The nanobody covered a mostly helical surface of a Mycobacterium polyketide cyclase, where a stretch near the start of the target chain lay beside its last helix.

Target sequence: MILTADRQIAASPAAVWELLVDLDAWPKWGPTIRGARLDEPHTELGLHATGMVQTSLLVSAPFEVTEFDPGRSWAWKVAGVPATRHRVDPVGDGARVSMSVPWWAAPYLTVCSIAVRRIDAMLTGA

Starting nanobody: DVQLQESGGGLVQAGGSLRLSCAASGSISSLVAVGWWRQAPGKEREFVARIIARRYTSLADSVKGRFTISIDSAENTLALQMNRLKPEDTAVYYCFASDSTGYWGQGTQVTVSS

Predicted structure:
């Protein structure tokens, strides 16, 4: 069972996607993320890319990208545990951004709801 | 909070050019998205141009090929170069910037006479 937070945004799917895959943007829309970096030789997010994420709890954890559909979705494991799945879909001239978690991580859905609202604000001022 | 101040607006004849600038109270490099929106009389505010992550540029279809958005790191300003202006470009132009939330300038009037 998968739980999803989503939001329709008056911006192109490509604009939303760029925020989802730019590690420097993650702390701006992700309220539990303080920073992230990719391990060399990776220069951009992609399938099986690895790196480190620093959480708001002052804990750095390794991550690995486990799904990557360019321009559409990606998902990861953090410290070996399946984490969020991120998706963008075209809707008219705009987009729908979605963030999903497993049912046992239901409290994290609030974090995902904040994240999608921040992405909207970052692109449209909403 | 980031404070934004636009400048460079004015009256110009159709076919002319203007360059808008937006000064930010904090470093523009710390912002995720910066851009320009405009609002014509009796219309809703509409998107004009945006730079995401200092590298991903988007422009509205109505201004592609005529407007250029850029960041001047030395001056810590966002610029909008507007060429081949048309009367339908007449609007108040707003600077927009965001980190986790959005910030708006007060706006600058651009008037294009035919």
């Amino acid at each position: 069972m998968i739980l999803t937070a989503d939001r329709q945004i008056a911006a192109s799917p490509a604009a939303v996607w760029e925020l989802l895959v730019d590690l420097d943007a993650w702390p701006k829309w992700g309220p539990t993320i303080r920073g992230a970096r990719l391990d060399e030789p990776h220069t951009e997010l992609g399938l099986h890319a690895t790196g480190m994420v620093q959480t708001s709890l002052l804990v750095s954890a390794p991550f690995e990208v486990t799904e990557f559909d360019p321009g559409r979705s990606w998902a990861w494991k953090v410290a070996g545990v399946p984490a969020t799945r991120h998706r963008v879909d075209p809707v008219g001239d705009g987009a729908r951004v979605s963030m999903s978690v497993p049912w046992w991580a239901a409290p994290y859905l609030t974090v995902c709801s904040i994240a999608v609202r921040r992405i909207d604000a970052m692109l449209t001022g909403a | 909070d980031v404070q934004l101040q636009e400048s460079g607006g004015g009256l110009v004849q159709a076919g002319g050019s203007l360059r808008l600038s937006c000064a930010a109270s904090g470093s523009i490099s710390s912002l995720v998205a910066v851009g320009w929106w405009r609002q014509a009389p009796g219309k809703e505010r509409e998107f004009v141009a945006r730079i995401i992550a200092r590298r991903y540029t988007s422009l509205a279809d109505s201004v592609k090929g005529r407007f250029t958005i850029s960041i001047d790191s030395a001056e810590n300003t966002l610029a909008l170069q507007m060429n081949r202006l048309k009367p339908e470009d007449t609007a108040v132009y707003y600077c927009f910037a965001s980190d986790s939330t959005g910030y708006w300038g007060q706006g600058t009037q651009v008037t294009v006479s035919s």

Numbering runs sequentially along each chain and follows no antibody scheme. Initially, the binder's CDR2 lay against target Ala15, Glu18, Leu19 and Leu123, while CDR1 and CDR3 met target Lys28 and Met122. All structures and binding effects here were computed, and none was measured in an experiment.

## Step 1: A53S

A53S in CDR2 was predicted to boost binding greatly. The alanine had only grazed target Asp22, whereas serine hydrogen-bonded to it. Giving that carboxylate a donor with little added bulk probably explained the gain, and Ser53 entered the parent sequence, the best design so far.

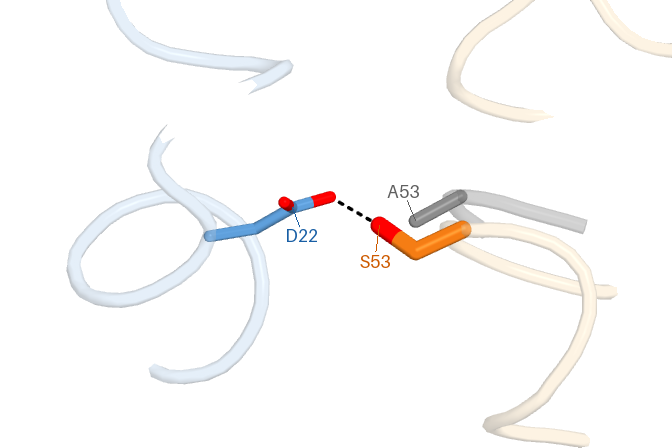
A53S beside target Asp22, with the old side chain gray, the new one orange and the target blue. Here and below, any dashes link polar atoms that lie close in one sampled model; some don't hold up in repeat predictions, and the text doesn't count them.

## Step 2: A33V

With A33V in CDR1, predicted affinity increased. Valine packed against target Met122, which alanine had hardly reached, so its extra methyl groups likely filled nonpolar space. The substitution was kept.

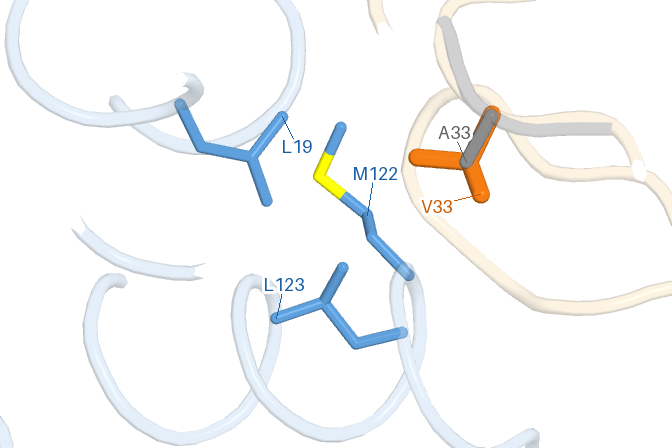
A33V with target Leu19, Met122 and Leu123.

## Step 3: S58D

Predicted binding was essentially unchanged by S58D in CDR2. Serine had made no lasting contact, and aspartate merely brushed target Ser12 and Ala15. The parent sequence stayed as it was.

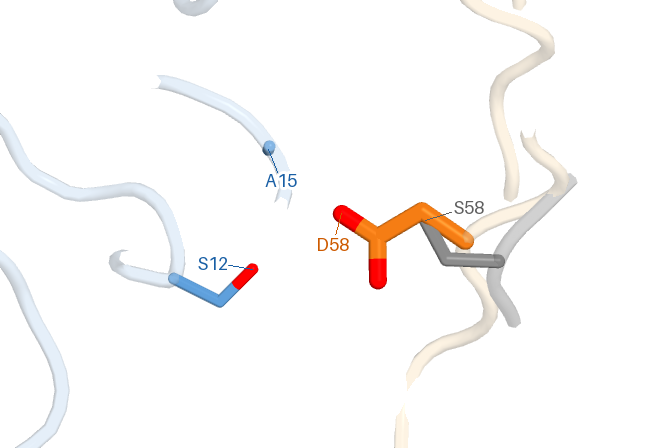
S58D near target Ser12 and Ala15.

## Step 4: S98E

S98E in CDR3 was predicted to destabilize the complex severely. Glutamate still rested on target Met122 but lost serine's hydrogen bond to that residue's backbone. Binder Asp99 and Ser100 also lost their contacts with target Lys28, suggesting that the longer, charged side chain disturbed the loop.

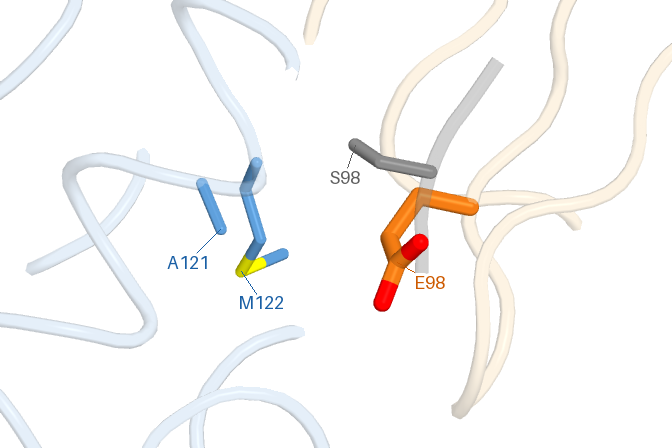
S98E beside target Ala121 and Met122.

## Step 5: Y56F, F96Y, D99T

Combining Y56F in CDR2 with F96Y and D99T in CDR3 left predicted affinity about level, and none was retained. Binder Phe56 added contact with target Ala15, Thr99 stayed against target Lys28, and Tyr96 hydrogen-bonded to the backbone of target Ala121 and Met122. Binder Ser98 and Ser100 lost their hydrogen bonds, so gains and losses may have cancelled.

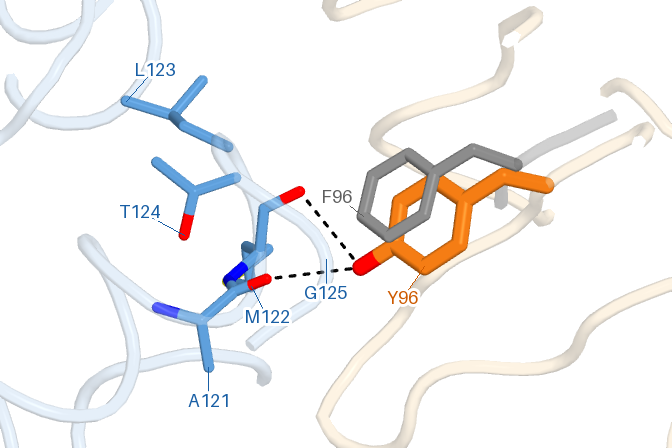
F96Y with target residues Ala121 through Gly125.

## Step 6: V34I, S100G, T101V

The modelled interaction got weaker with V34I in CDR1 plus S100G and T101V in CDR3. Binder positions 34 and 101 had no persistent target contact before or after. Gly100 lost serine's bond to the target Lys28 backbone, and binder Ser98 lost its bond to target Met122. Glycine may have loosened the loop, though its effect was not isolated.

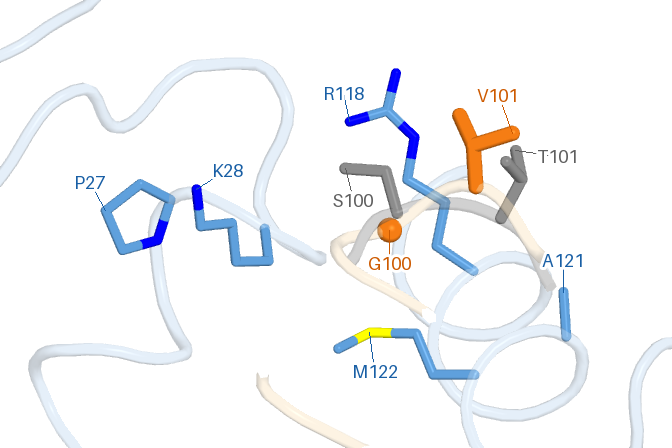
S100G and T101V near target Lys28, Arg118 and Met122.

## Step 7: S98R

Predicted binding was sharply reduced by S98R. The variant could not be placed reliably on the target, so its contacts were unknown. Arginine was plausibly too large for the spot where serine had bonded to the target Met122 backbone.

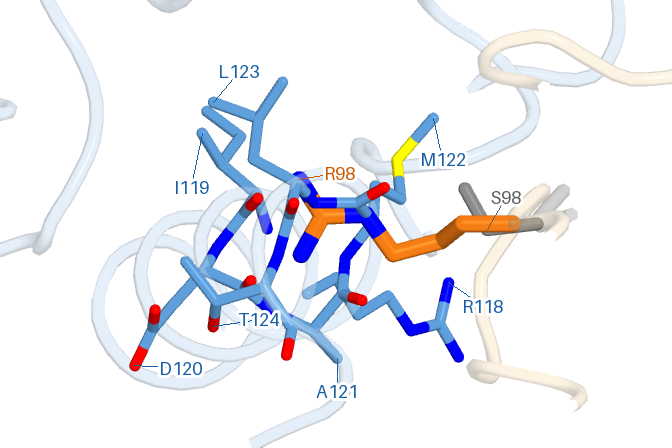
S98R overlaid on the parent's pose, with target residues Arg118 through Thr124.

## Step 8: S98T

S98T was predicted to diminish binding greatly. Threonine remained against target Met122 but, despite its hydroxyl, did not make the backbone hydrogen bond, and binder Ser100 lost its bond to target Lys28. Even one added methyl group seemed to spoil the fit.

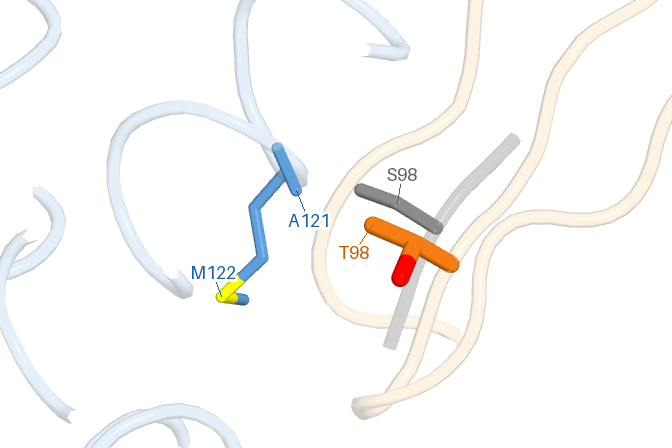
S98T next to target Ala121 and Met122.

## Step 9: G102R

Predicted affinity decreased with G102R in CDR3. Glycine had only skimmed target Ala121, while arginine lay against target Ala121, Gly125 and Ala126 and bonded to the Ala126 backbone. Binder Ser100 lost its bond to target Lys28, but the contacts did not clearly explain the decline.

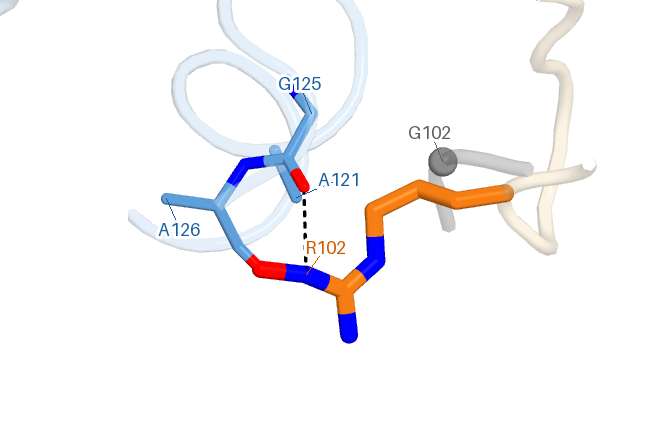
G102R with target Ala121, Gly125 and Ala126.

## Step 10: S30I, F96S, S98E

S30I in CDR1, together with F96S and S98E, made the modelled interaction much weaker. Binder Ile30 found no stable contact, Ser96 gave up phenylalanine's packing against target Met122 and Gly125, and Glu98 again lacked the backbone bond. S98E had been very costly alone and could have accounted for much of this.

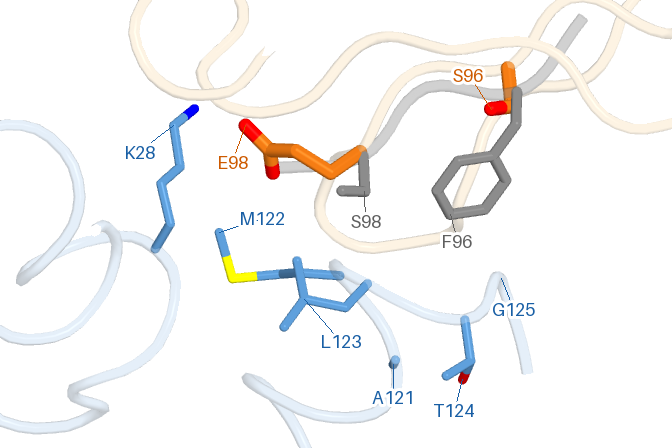
F96S and S98E near target Lys28, Met122 and Gly125.

## Step 11: R50K

R50K in CDR2 was predicted to destabilize the complex. Both side chains hydrogen-bonded to the backbone of target Leu123, so the contacts left this unexplained. Arginine's broad, flat guanidinium group may simply have fitted better.

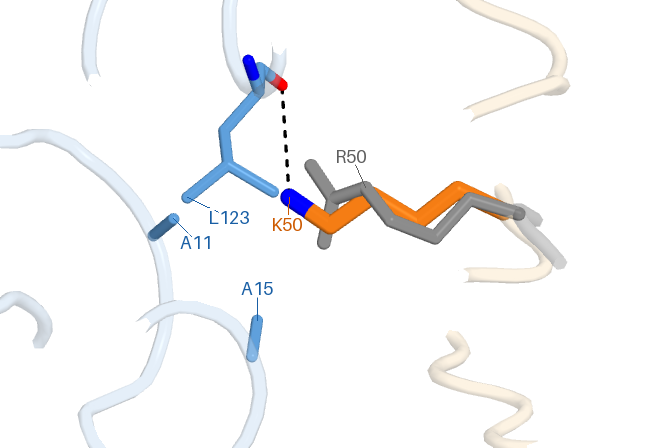
R50K among target Ala11, Ala15 and Leu123.

## Step 12: Y56F

Y56F alone made no appreciable difference to predicted binding and was not kept. The ring still lay on target Ala14 and Glu18 and now also met Ala15, suggesting that the tyrosine hydroxyl contributed little.

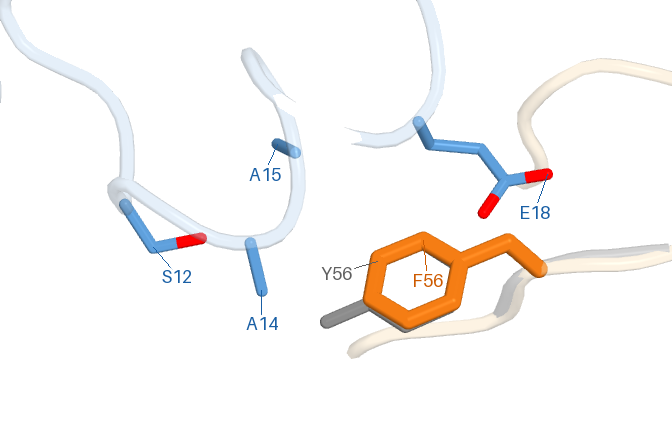
Y56F beside target Ala14, Ala15 and Glu18.

## Step 13: V33A, I52T, Y56T

Predicted affinity fell steeply when V33A was combined with I52T and Y56T in CDR2. Both threonines hydrogen-bonded to target Glu18. However, binder position 52 lost its packing against target Ala15, Leu19 and Leu123, and Ala33 scarcely reached target Met122. The polar gains apparently could not replace that hydrophobic contact.

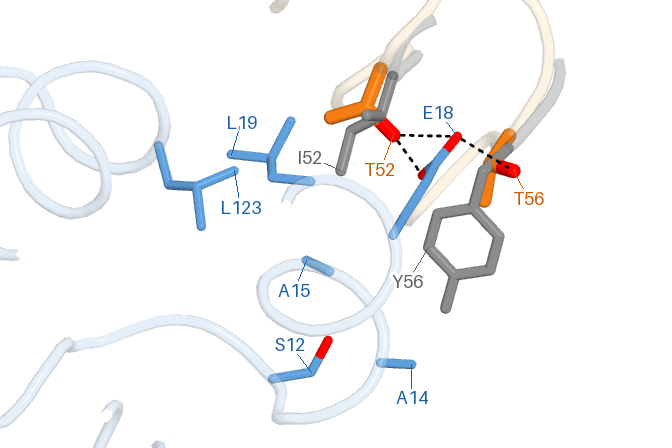
I52T and Y56T with target Ala15, Glu18, Leu19 and Leu123.

## Step 14: Y56T, S58D, G102Q

Together, Y56T, S58D and G102Q were predicted to stabilize the complex, and all three joined the parent sequence. Binder Thr56 kept the packing against target Ala14 and Glu18 and added a hydrogen bond to the latter. Binder Asp58 bonded to both backbone and side chain of target Ser12, while Gln102 settled against target Ala121. The bond from binder Ser100 to target Lys28 disappeared, so it was evidently dispensable here.

S58D had been neutral alone. Removing the nearby tyrosine ring may have let the aspartate approach the target, but no single substitution could be credited.

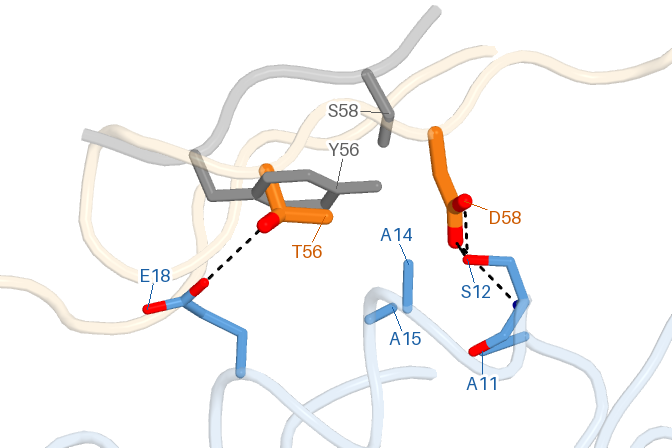
Y56T and S58D near target Ser12, Ala14 and Glu18.

## Step 15: V33A, I52T, D58S

Against the updated parent sequence, V33A, I52T and D58S greatly reduced predicted binding. Binder positions 33 and 52 lost most of their hydrophobic packing, and Ser58 lacked both bonds to target Ser12. New polar contacts, including a salt bridge from binder Arg54 to target Asp22, did not compensate.

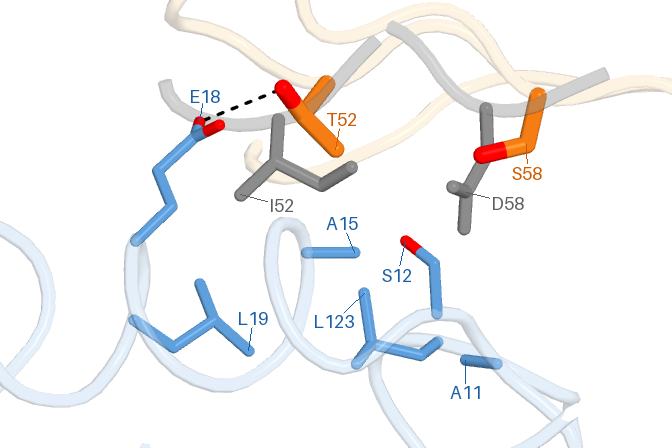
I52T and D58S with target Ser12, Glu18, Leu19 and Leu123.

## Step 16: I52L, F96R, S100F

I52L, F96R and S100F jointly weakened the modelled interaction. Binder Arg96 bonded to the backbone of target Ala121 and Met122 but lost the aromatic packing, and Phe100 leaned on target Lys28. Leu52 in the binder no longer packed against target Leu123, hinting that shape mattered alongside hydrophobicity, although the three effects could not be separated.

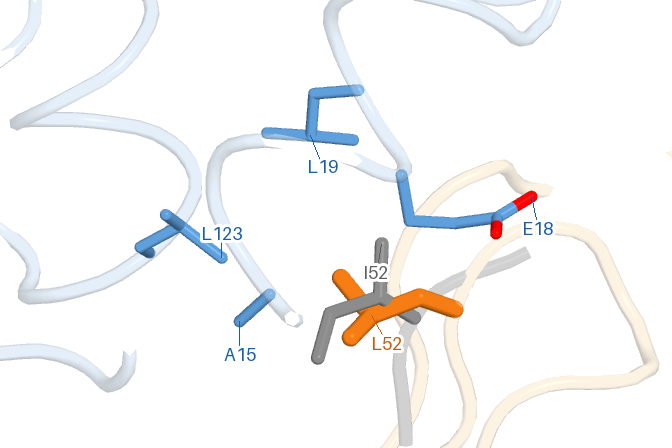
I52L among target Ala15, Glu18, Leu19 and Leu123.

## Step 17: V33A, S53N, F96Y

The set V33A, S53N and F96Y was predicted to diminish binding sharply. Binder Asn53 hydrogen-bonded to target Glu18 and Asp22, and Tyr96 to the target backbone, while Ala33 lost valine's packing against target Met122 and Leu123. Every combination containing V33A fared badly, which made that lost packing a likely contributor.

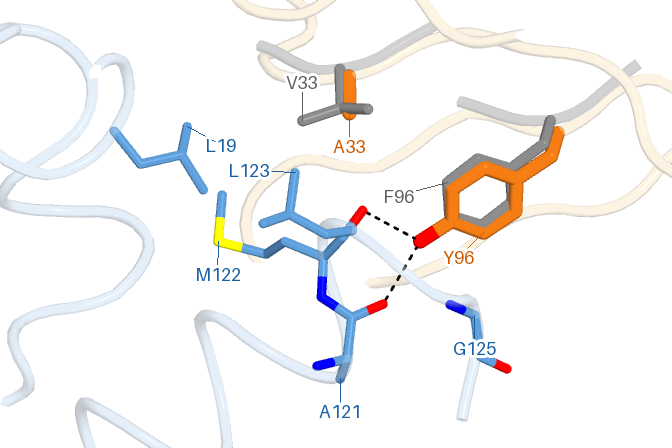
F96Y and V33A near target Ala121, Met122, Leu123 and Gly125.

## What the target favored

The best design came from step 14 and carried A33V, S58D, G102Q and the neighboring CDR2 pair A53S and Y56T. Its predicted binding was greatly improved over the start, and its interface was modelled with confidence.

Final nanobody: DVQLQESGGGLVQAGGSLRLSCAASGSISSLVVVGWWRQAPGKEREFVARIISRRTTDLADSVKGRFTISIDSAENTLALQMNRLKPEDTAVYYCFASDSTQYWGQGTQVTVSS

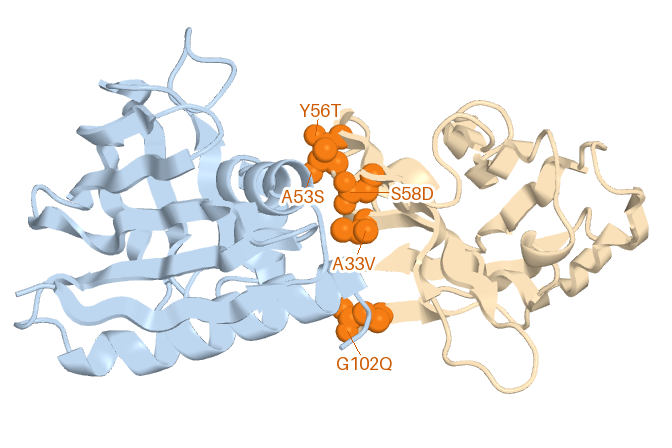
The final complex, with the target pale blue, the binder pale orange and the substituted side chains as orange spheres.

The predictions favored a hydrophobic center, with binder Val33 on target Met122 and Leu123, Ile52 spanning target Ala15, Leu19 and Leu123, and an aromatic ring at binder position 96. Around it, they favored short polar side chains: binder Ser53 at target Asp22, Ser98 at the target Met122 backbone, and Thr56 with Asp58 at target Glu18 and Ser12, a pair that arrived together with Gln102. Arginine was preferred to lysine at binder position 50.

The models disfavored every larger residue tried at binder position 98, arginine at 102, and combinations that shrank Val33 or made Ile52 polar. Extra hydrogen bonds did not rescue predicted affinity when that central packing was lost.